Scientist: How does a helical minibinder hold a surface where nonpolar side chains lie among charges and loop backbone? Burying the former must not strand polar groups without partners. The target is a DUF6624 domain-containing protein from Streptomyces.

Target sequence: MEHRTADTSPAGPLQAGAEPCASEPLLRPHLARELIAAAEQASTHWSRRIRHQLAAIEVGQARHADHANGRLLGRILAEHGWHGHRLVGREGCRAAWQLALHADDDLNVQRAAARLLHCAVQDDDAPAVQWAHLHDRVLISTGRPQEYGTQYLLTADAVERYPVREPDGLDTRRSRLGLPPAADTISALRRRLALAAAHPDTGDTVVLTPLASAA

Starting binder: MSFLKFLNKKKEDLTEEEIKELKELYKKAKKEAKEDDNEDAKKFLEFQRKFGKYGGYDKIFKEVDEEEDE

Modelled complex:
């Protein structure tokens, strides 16, 4: 039987400068809502694209939307820095991260986002695993092998992991972030993305971040 | 410059400026892959060559390769 939580003795008078339990509201709740709305709107086309469910014109529309969201993110980063947990909450931080991962048209925005996210991680204001995924995205965008094996190429025929630096140490690096073994990740991804009918004239390719995908 | 920018577009949708950009990016990747003990660059170039065909970029890569064989 659960005790009633009538632990109602008044806290002693709160002392200035020693406030122990100040709960901090989000510093920018309007910004959090904007980021979350943008990511929710885009998640539909992200999910459908990786399942080959978009016709060619819809792929173009999805690319245009991601480009516009990349510009939005760039403006916010310039004004506020990274959208950490204190500024926008965990949901807003995740939304900003998803938008950054899809901002492939603007490497400068992706690089700035990765740098600022790394700083937020060091301040305990964002998850290290989110930085690791964005870091890997920047690496492959610049023709460099990834550190954590978080980025995959999806084609009409295959799901393939982008090259990884020092593959013998990969699972050790991944385990420090709480990620499953790399082999399990690609196997699970292949099962999840088993072929659905796709429009035959798209020729679409997608660089996929499994943890960030809505499916 | 980003390979991912181009992978998300079809070759026929690229401008002349974007094609020039892609060629420069590919030339840089080839140069890094020729450096001694740069196995990472070699593996990445191999990956890009293998999968460049899905975006239709294999012809662009062949054009660069043919120009450099002169």
């Amino acid at each position: 039987m659960e005790h009633r939580t009538a632990d109602t003795s008044p806290a002693g008078p709160l002392q200035a400068g020693a406030e122990p339990c100040a709960s901090e509201p989000l510093l920018r709740p309007h910004l959090a809502r904007e980021l979350i709305a943008a990511a929710e709107q885009a998640s539909t086309h992200w999910s459908r694209r990786i399942r080959h469910q978009l016709a060619a014109i819809e792929v173009g529309q999805a690319r245009h939307a991601d480009h516009a969201n990349g510009r939005l993110l760039g403006r916010i980063l310039a004004e506020h820095g990274w959208h950490g947990h204190r500024l926008v909450g965990r949901e807003g931080c995740r939304a900003a991260w998803q938008l950054a991962l899809h901002a492939d048209d603007d490497l400068n925005v992706q690089r700035a986002a990765a740098r600022l996210l790394h700083c937020a991680v060091q301040d305990d204001d964002a998850p290290a695993v989110q930085w690791a995924h964005l870091h890997d995205r920047v690496l492959i965008s610049t023709g460099r092998p990834q550190e954590y094996g978080t980025q995959y190429l999806l084609t009409a025929d295959a799901v393939e992991r982008y090259p990884v630096r020092e593959p013998d140490g990969l699972d050790t690096r991944r385990s420090r972030l709480g990620l499953p073994p790399a082999a399990d990740t690609i196997s699970a991804l292949r099962r999840r993305l088993a072929l659905a009918a796709a429009h035959p004239d798209t020729g679409d390719t997608v660089v996929l971040t499994p943890l960030a995908s809505a499916a | 410059m980003s390979f991912l920018k181009f992978l998300n577009k079809k070759k026929e949708d690229l401008t002349e400026e974007e094609i020039k950009e892609l060629k420069e990016l590919y030339k840089k990747a080839k140069k890094e892959a020729k450096e001694d003990d740069n196995e990472d660059a070699k593996k990445f170039l191999e990956f890009q060559r293998k999968f460049g065909k899905y975006g239709g970029y294999d012809k662009i890569f062949k054009e660069v390769d043919e120009e450099e064989d002169e």

Colleague: Every structure here is a computed model, and every binding outcome is a prediction from those models. The binder starts with its first helix against target D104, I140 and S141, and its third across target L153, Y162 and P163. Each variant is compared with the baseline, the best design so far.

Scientist: Binder S2 touches target L107 and hydrogen-bonds to S141, K43 grazes target P163, and F51 rests on target L153, T155 and E160. Could S2N+K43Q+F51L boost binding?

Colleague: No, it is predicted to reduce binding. N2 bonds to the target's D104 backbone instead, Q43 skims target V164 and P167, and L51 only brushes L153. Thinner packing may be responsible, but the mutations can't be separated.

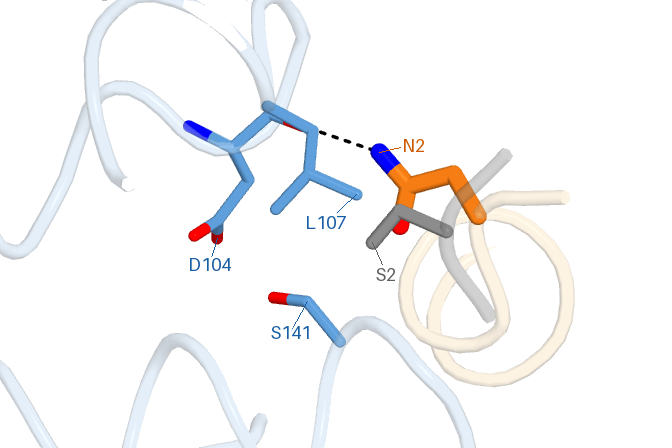
S2N near target D104, L107 and S141, with the old side chain gray, the new one orange and target residues blue. Throughout, dashed lines are the polar contacts of just the one model drawn; the discussion ignores those that don't recur across predictions.

Scientist: Binder Q48 has no lasting contact with the target. Any benefit from Q48M?

Colleague: None, it's a predicted liability. Methionine finds no partner either, and neighboring F47 loses target E160 and R161. The effect seems indirect, and the contacts don't explain it well.

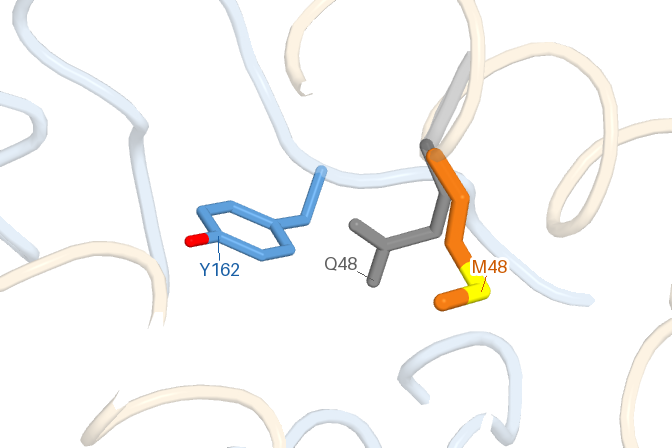
Q48M, shown with target Y162.

Scientist: Binder A29 and G55 make no persistent target contacts, while F47 lies across target L153 and E160 through P163. Is A29N+F47W+G55R stronger or weaker than the baseline?

Colleague: Far stronger in the prediction, so all three mutations carry forward. W47 sits on target L153, Y162 and P163, R55 hydrogen-bonds to target T205 and the G203 backbone, and N29 stays off the interface. A broader ring and a long hydrogen-bond donor plausibly both help, though this variant can't divide the credit.

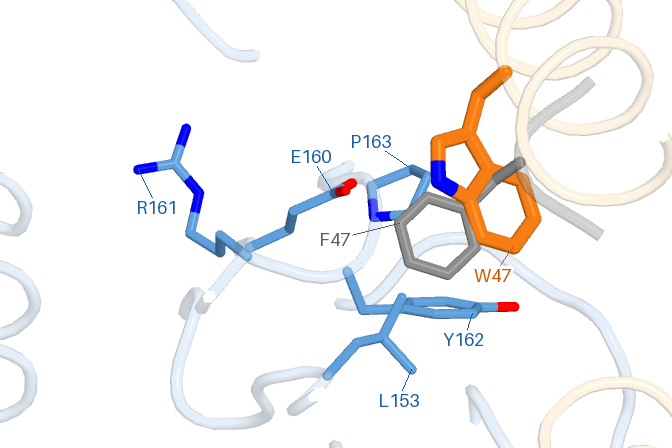
F47W among target L153, E160, Y162 and P163.

Scientist: Binder F51 now leans on target L153. What does F51M do to binding?

Colleague: Decline, as modelled. Methionine just grazes target L153 and E160, and binder L7 loses target Y162. A flexible chain probably covers this spot less well than the flat ring.

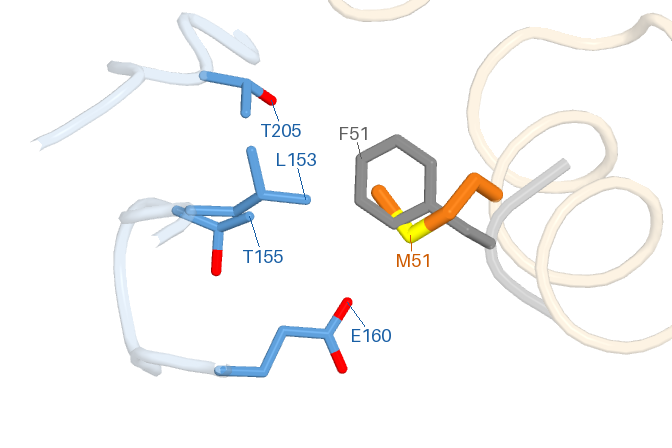
F51M near target L153, T155 and E160.

Scientist: Binder L7 meets target L153 and Y162, N8 skims target G203 through V207, and F44 covers target P145, Y162 and P163. Could L7V+N8L+F44R improve binding?

Colleague: No, predicted binding falls sharply. No reliable bound arrangement emerges, so there are no new contacts to read. Putting a charge on the nonpolar patch under position 44 is one suspect, shortening L7 another.

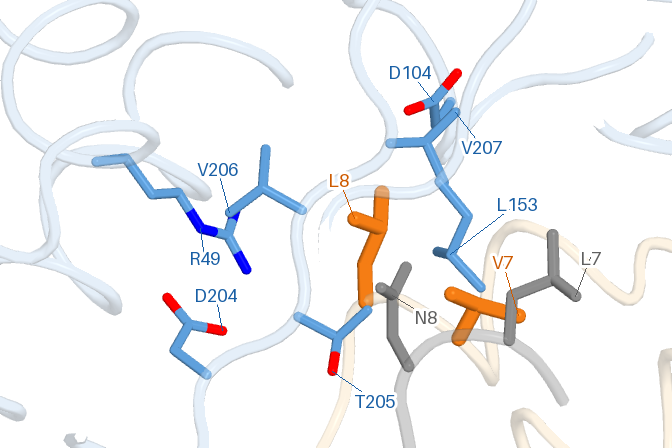
N8L and L7V near target L153, D204, T205 and V207.

Scientist: Binder F3 pairs backbone to backbone with target S141 and touches S141 through G143 and Y162. Binder F51 contacts target L153, and Y54 target T155. Any benefit from F3I+F51W+Y54W?

Colleague: None, it's a large predicted liability. I3 keeps the backbone bond but touches only S141, W51 still meets L153, and W54 merely brushes target T205. The bigger rings apparently don't offset the lost packing, though no mutation is isolated.

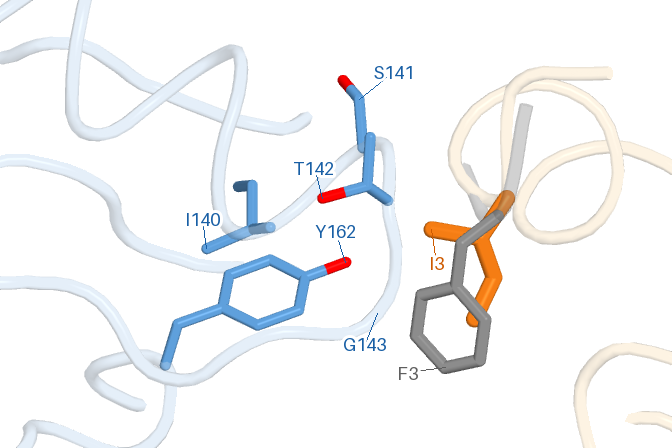
F3I beside target S141, T142, G143 and Y162.

Scientist: Binder W47 spans target L153, Y162 and P163. Is W47A stronger or weaker than the baseline?

Colleague: Much weaker, by prediction. Alanine stays near Y162 and P163 but loses L153. The binder settles differently, and its F3 loses packing against target S141 and G143. The large ring seems to position the whole binder.

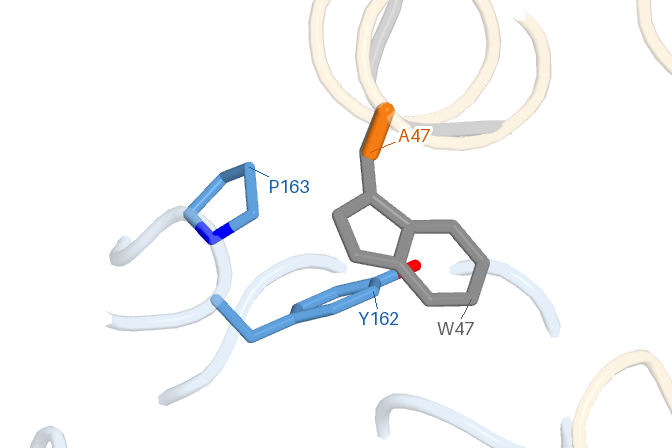
W47A with target Y162 and P163, the old binder laid onto the new pose.

Scientist: Binder L4 nestles against target D104, I140 and S141. A verdict on the effect of L4S?

Colleague: Decline, and a steep one in the model. Serine retains D104 and S141 but loses I140, while binder F3 and L7 also shed contacts. Leucine's nonpolar bulk against I140 probably steadies the first helix.

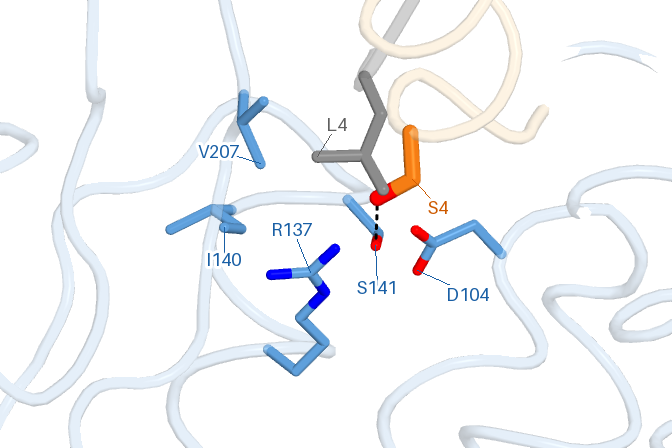
L4S near target D104, I140 and S141.

Scientist: Binder K43 lightly touches target P167. Could K43R boost binding?

Colleague: Yes, it is predicted to, and R43 joins the baseline. Arginine lies more fully against P167, although binder L7 loses target Y162. The charge is unchanged, so the gain may come from shape: arginine's broad, flat end offers a proline more surface.

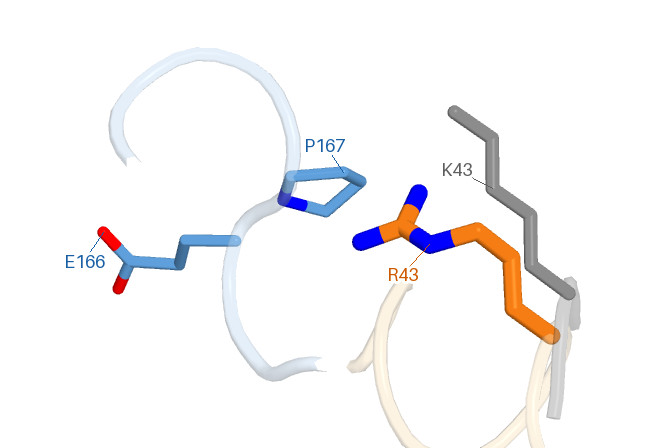
K43R beside target E166 and P167.

Scientist: Binder M1 grazes target L107 and S141, R43 lies against target P167, and Y54 against target T155. Any benefit from M1A+R43M+Y54R?

Colleague: None, the model makes it a liability. A1 brushes S141, M43 keeps P167, and R54 trades T155 for a salt bridge with target E160. Binder L7 loses its backbone bond to target T205. The new charge pair apparently can't repay the combined losses, perhaps because water competes for it.

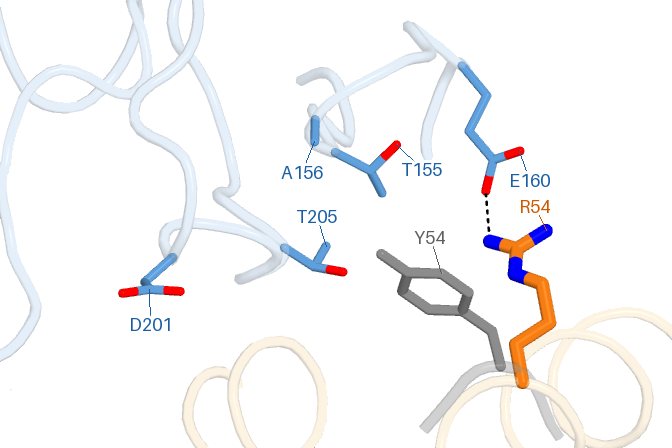
Y54R near target T155, A156 and E160.

Scientist: Binder S2 skims target D104 and S141, L4 contacts those and I140, and F44 covers target P145, Y162 and P163. Is S2Q+L4Q+F44N stronger or weaker?

Colleague: Predicted to be far weaker, and the model can't place the binder with any certainty. Polar amides replace nonpolar contacts on both helices, which probably removes too much burial. That fits L4S, but the blame can't be apportioned.

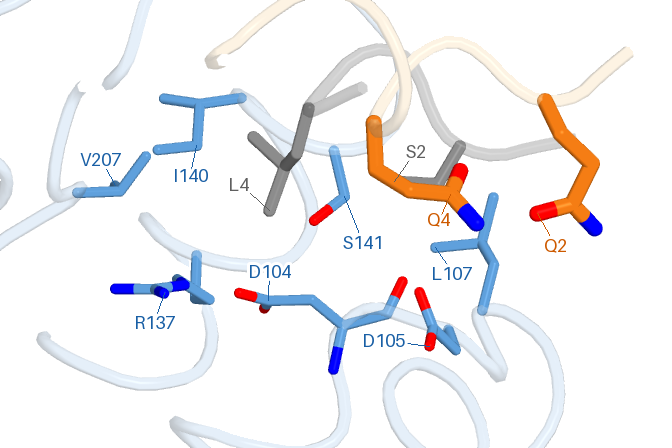
L4Q and S2Q near target D104, I140 and S141, the variant laid onto the earlier design's pose.

Scientist: Take binder F44 alone, on target P145, Y162 and P163. What is F44V's effect?

Colleague: Decline, the prediction says. Valine keeps the prolines but loses Y162, as does binder F3, and binder F51 comes off target L153. A short, branched side chain seems unable to span this patch.

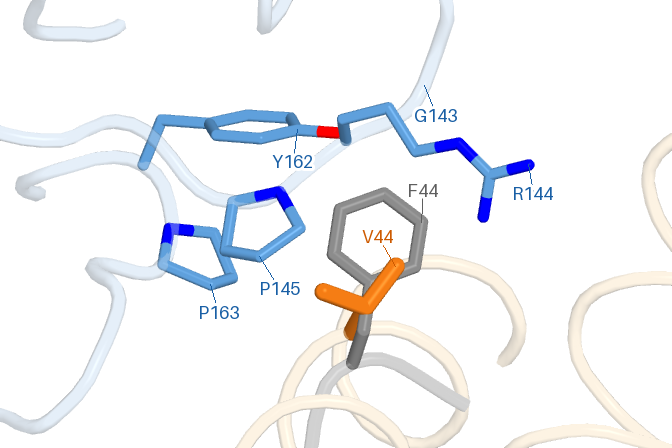
F44V near target P145, Y162 and P163.

Scientist: With binder R43 on target P167, F44 on that same patch and F51 on target L153, could R43K+F44W+F51L boost binding?

Colleague: No, it is expected to reduce binding greatly. K43 only skims target P163 and P167. W44 leaves P145, reaches target I140, G143 and R144, and bonds to the G143 backbone, while L51 touches L153 and Y162. These added contacts don't explain the drop. Undoing K43R probably contributes, so tryptophan can't be judged alone.

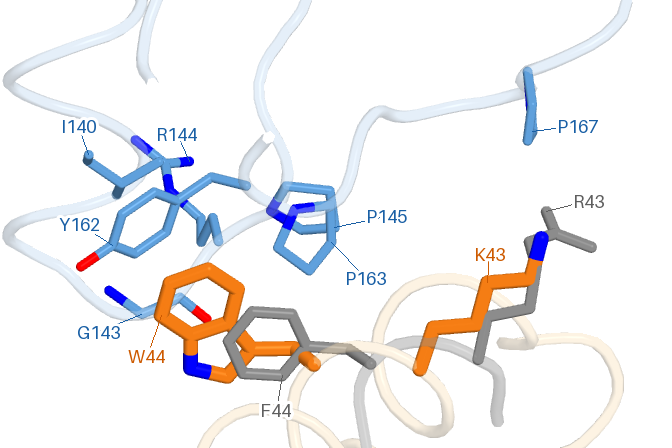
F44W and R43K near target G143, Y162, P163 and P167.

Scientist: Binder F3 lies along target S141 through G143 and Y162, and F51 touches target L153. Binder W47 covers target L153, Y162 and P163 and, in this baseline, hydrogen-bonds to E160. Any benefit from F3T+W47R+F51I?

Colleague: None, it's an expected liability. The binder repositions. T3 bonds to the target backbone at I140 and S141, R47 keeps L153 and forms salt bridges with target D157 and E160, and I51 adds target T155. But positions 3 and 47 both lose Y162, suggesting the polar links don't fully replace aromatic packing.

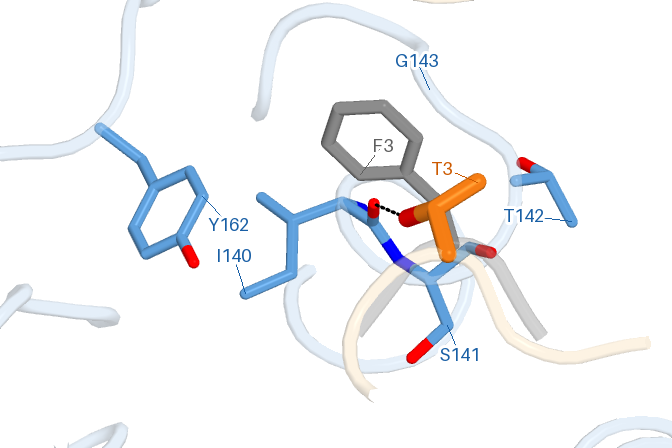
F3T beside target I140, S141, T142 and Y162.

Scientist: Binder W47 and F51 share target L153, with W47 also on Y162, P163 and E160. Binder R55 bonds to target G203 and T205. Is W47M+F51M+R55T stronger or weaker?

Colleague: Far weaker, as computed, with the binder sitting differently. Both methionines touch L153, but M47 loses P163 and the E160 bond, and T55 no longer holds the target. F51M was already unfavorable alone, and the other losses plausibly add to it.

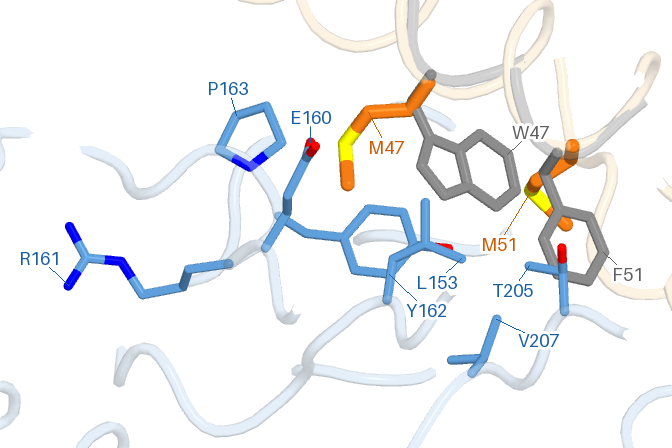
W47M and F51M near target L153, Y162 and P163, the old binder laid onto the new pose.

Scientist: And W47N by itself, replacing the binder's ring on target L153, Y162 and P163? One word.

Colleague: Decline, and a large predicted one. No trustworthy complex emerges. Asparagine can donate a hydrogen bond, as tryptophan does, but lacks its broad face. Together with W47A, this suggests that position 47 needs substantial size.

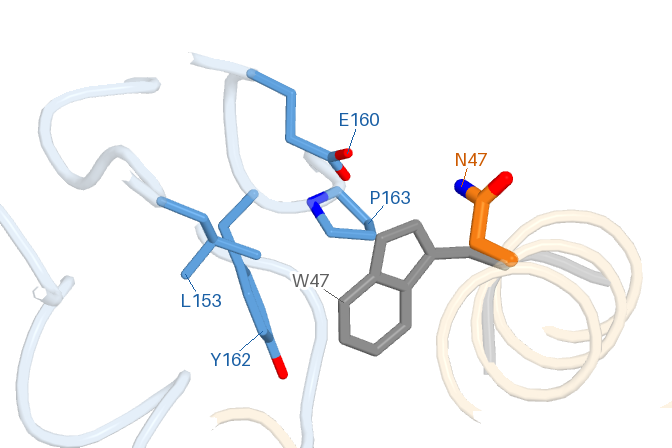
W47N near target L153, E160, Y162 and P163, the variant laid onto the earlier design's pose.

Scientist: Binder S2 brushes target D104 and S141, R43 rests on target P167, and Y54 on target T155. Could S2K+R43L+Y54N boost binding?

Colleague: No, modelled binding weakens considerably. K2 grazes S141, L43 hardly reaches P167, and N54 leaves the interface. Binder R55 also loses its bond to target G203. Several peripheral contacts fading together may explain the size of the drop.

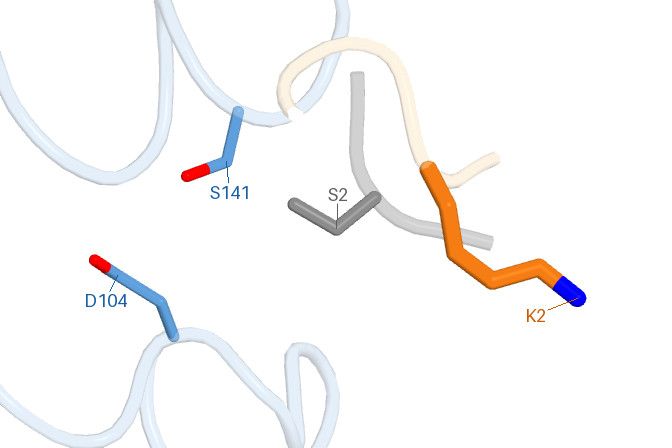
S2K near target D104 and S141.

Scientist: Back to binder F44, over target P145, Y162 and P163. Any benefit from F44M?

Colleague: No predicted benefit and no harm, so the baseline stays. Methionine keeps all those partners. Binder F3 loses target Y162, while N8 gains a bond to the target's T205 backbone. Set beside valine, this suggests nonpolar reach matters more here than aromaticity.

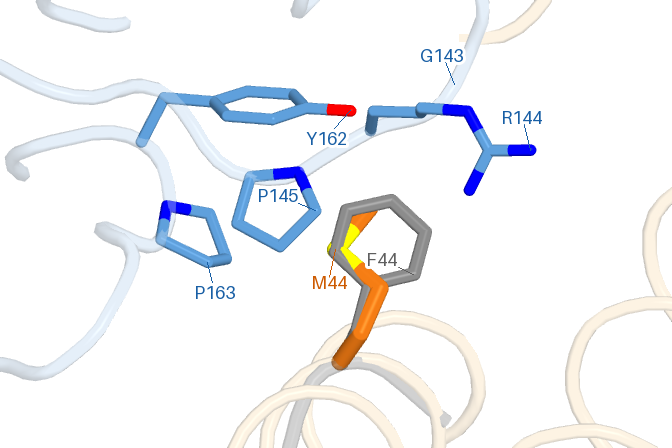
F44M against target P145, Y162 and P163.

Scientist: Which design comes out best overall?

Colleague: The one carrying A29N+K43R+F47W+G55R, predicted to bind far better than the start, with a confidently modelled interface.

Final binder: MSFLKFLNKKKEDLTEEEIKELKELYKKNKKEAKEDDNEDAKRFLEWQRKFGKYRGYDKIFKEVDEEEDE

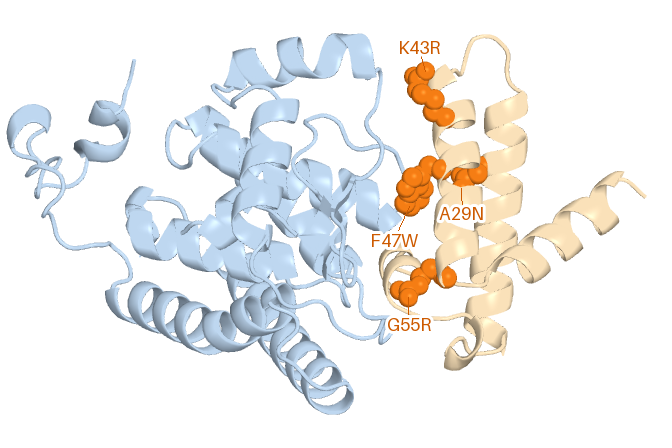
The final complex, with the target pale blue, the binder pale orange and side chains that differ from the start as orange spheres.

Scientist: What does this target want from a binder?

Colleague: The predictions favor broad nonpolar cover over target P145, L153, Y162 and P163. On the binder, that means tryptophan at 47, which can also bond to target E160, phenylalanine or methionine at 44, and phenylalanine at 51. On the first helix they favor leucine at 4, against target I140. The best design also keeps F3 along target S141 through G143, and L7's backbone bond to target T205.

At the edges, arginine is favored over lysine at binder 43, against target P167. Binder R55, bonding to target G203 and T205, and Y54, on target T155, look useful, although neither changes alone in any variant.

The predictions argue against small side chains at binder 4, 44 and 47, against methionine at 51 or even at 48, which makes no direct contact, and against giving up aromatic packing for salt bridges.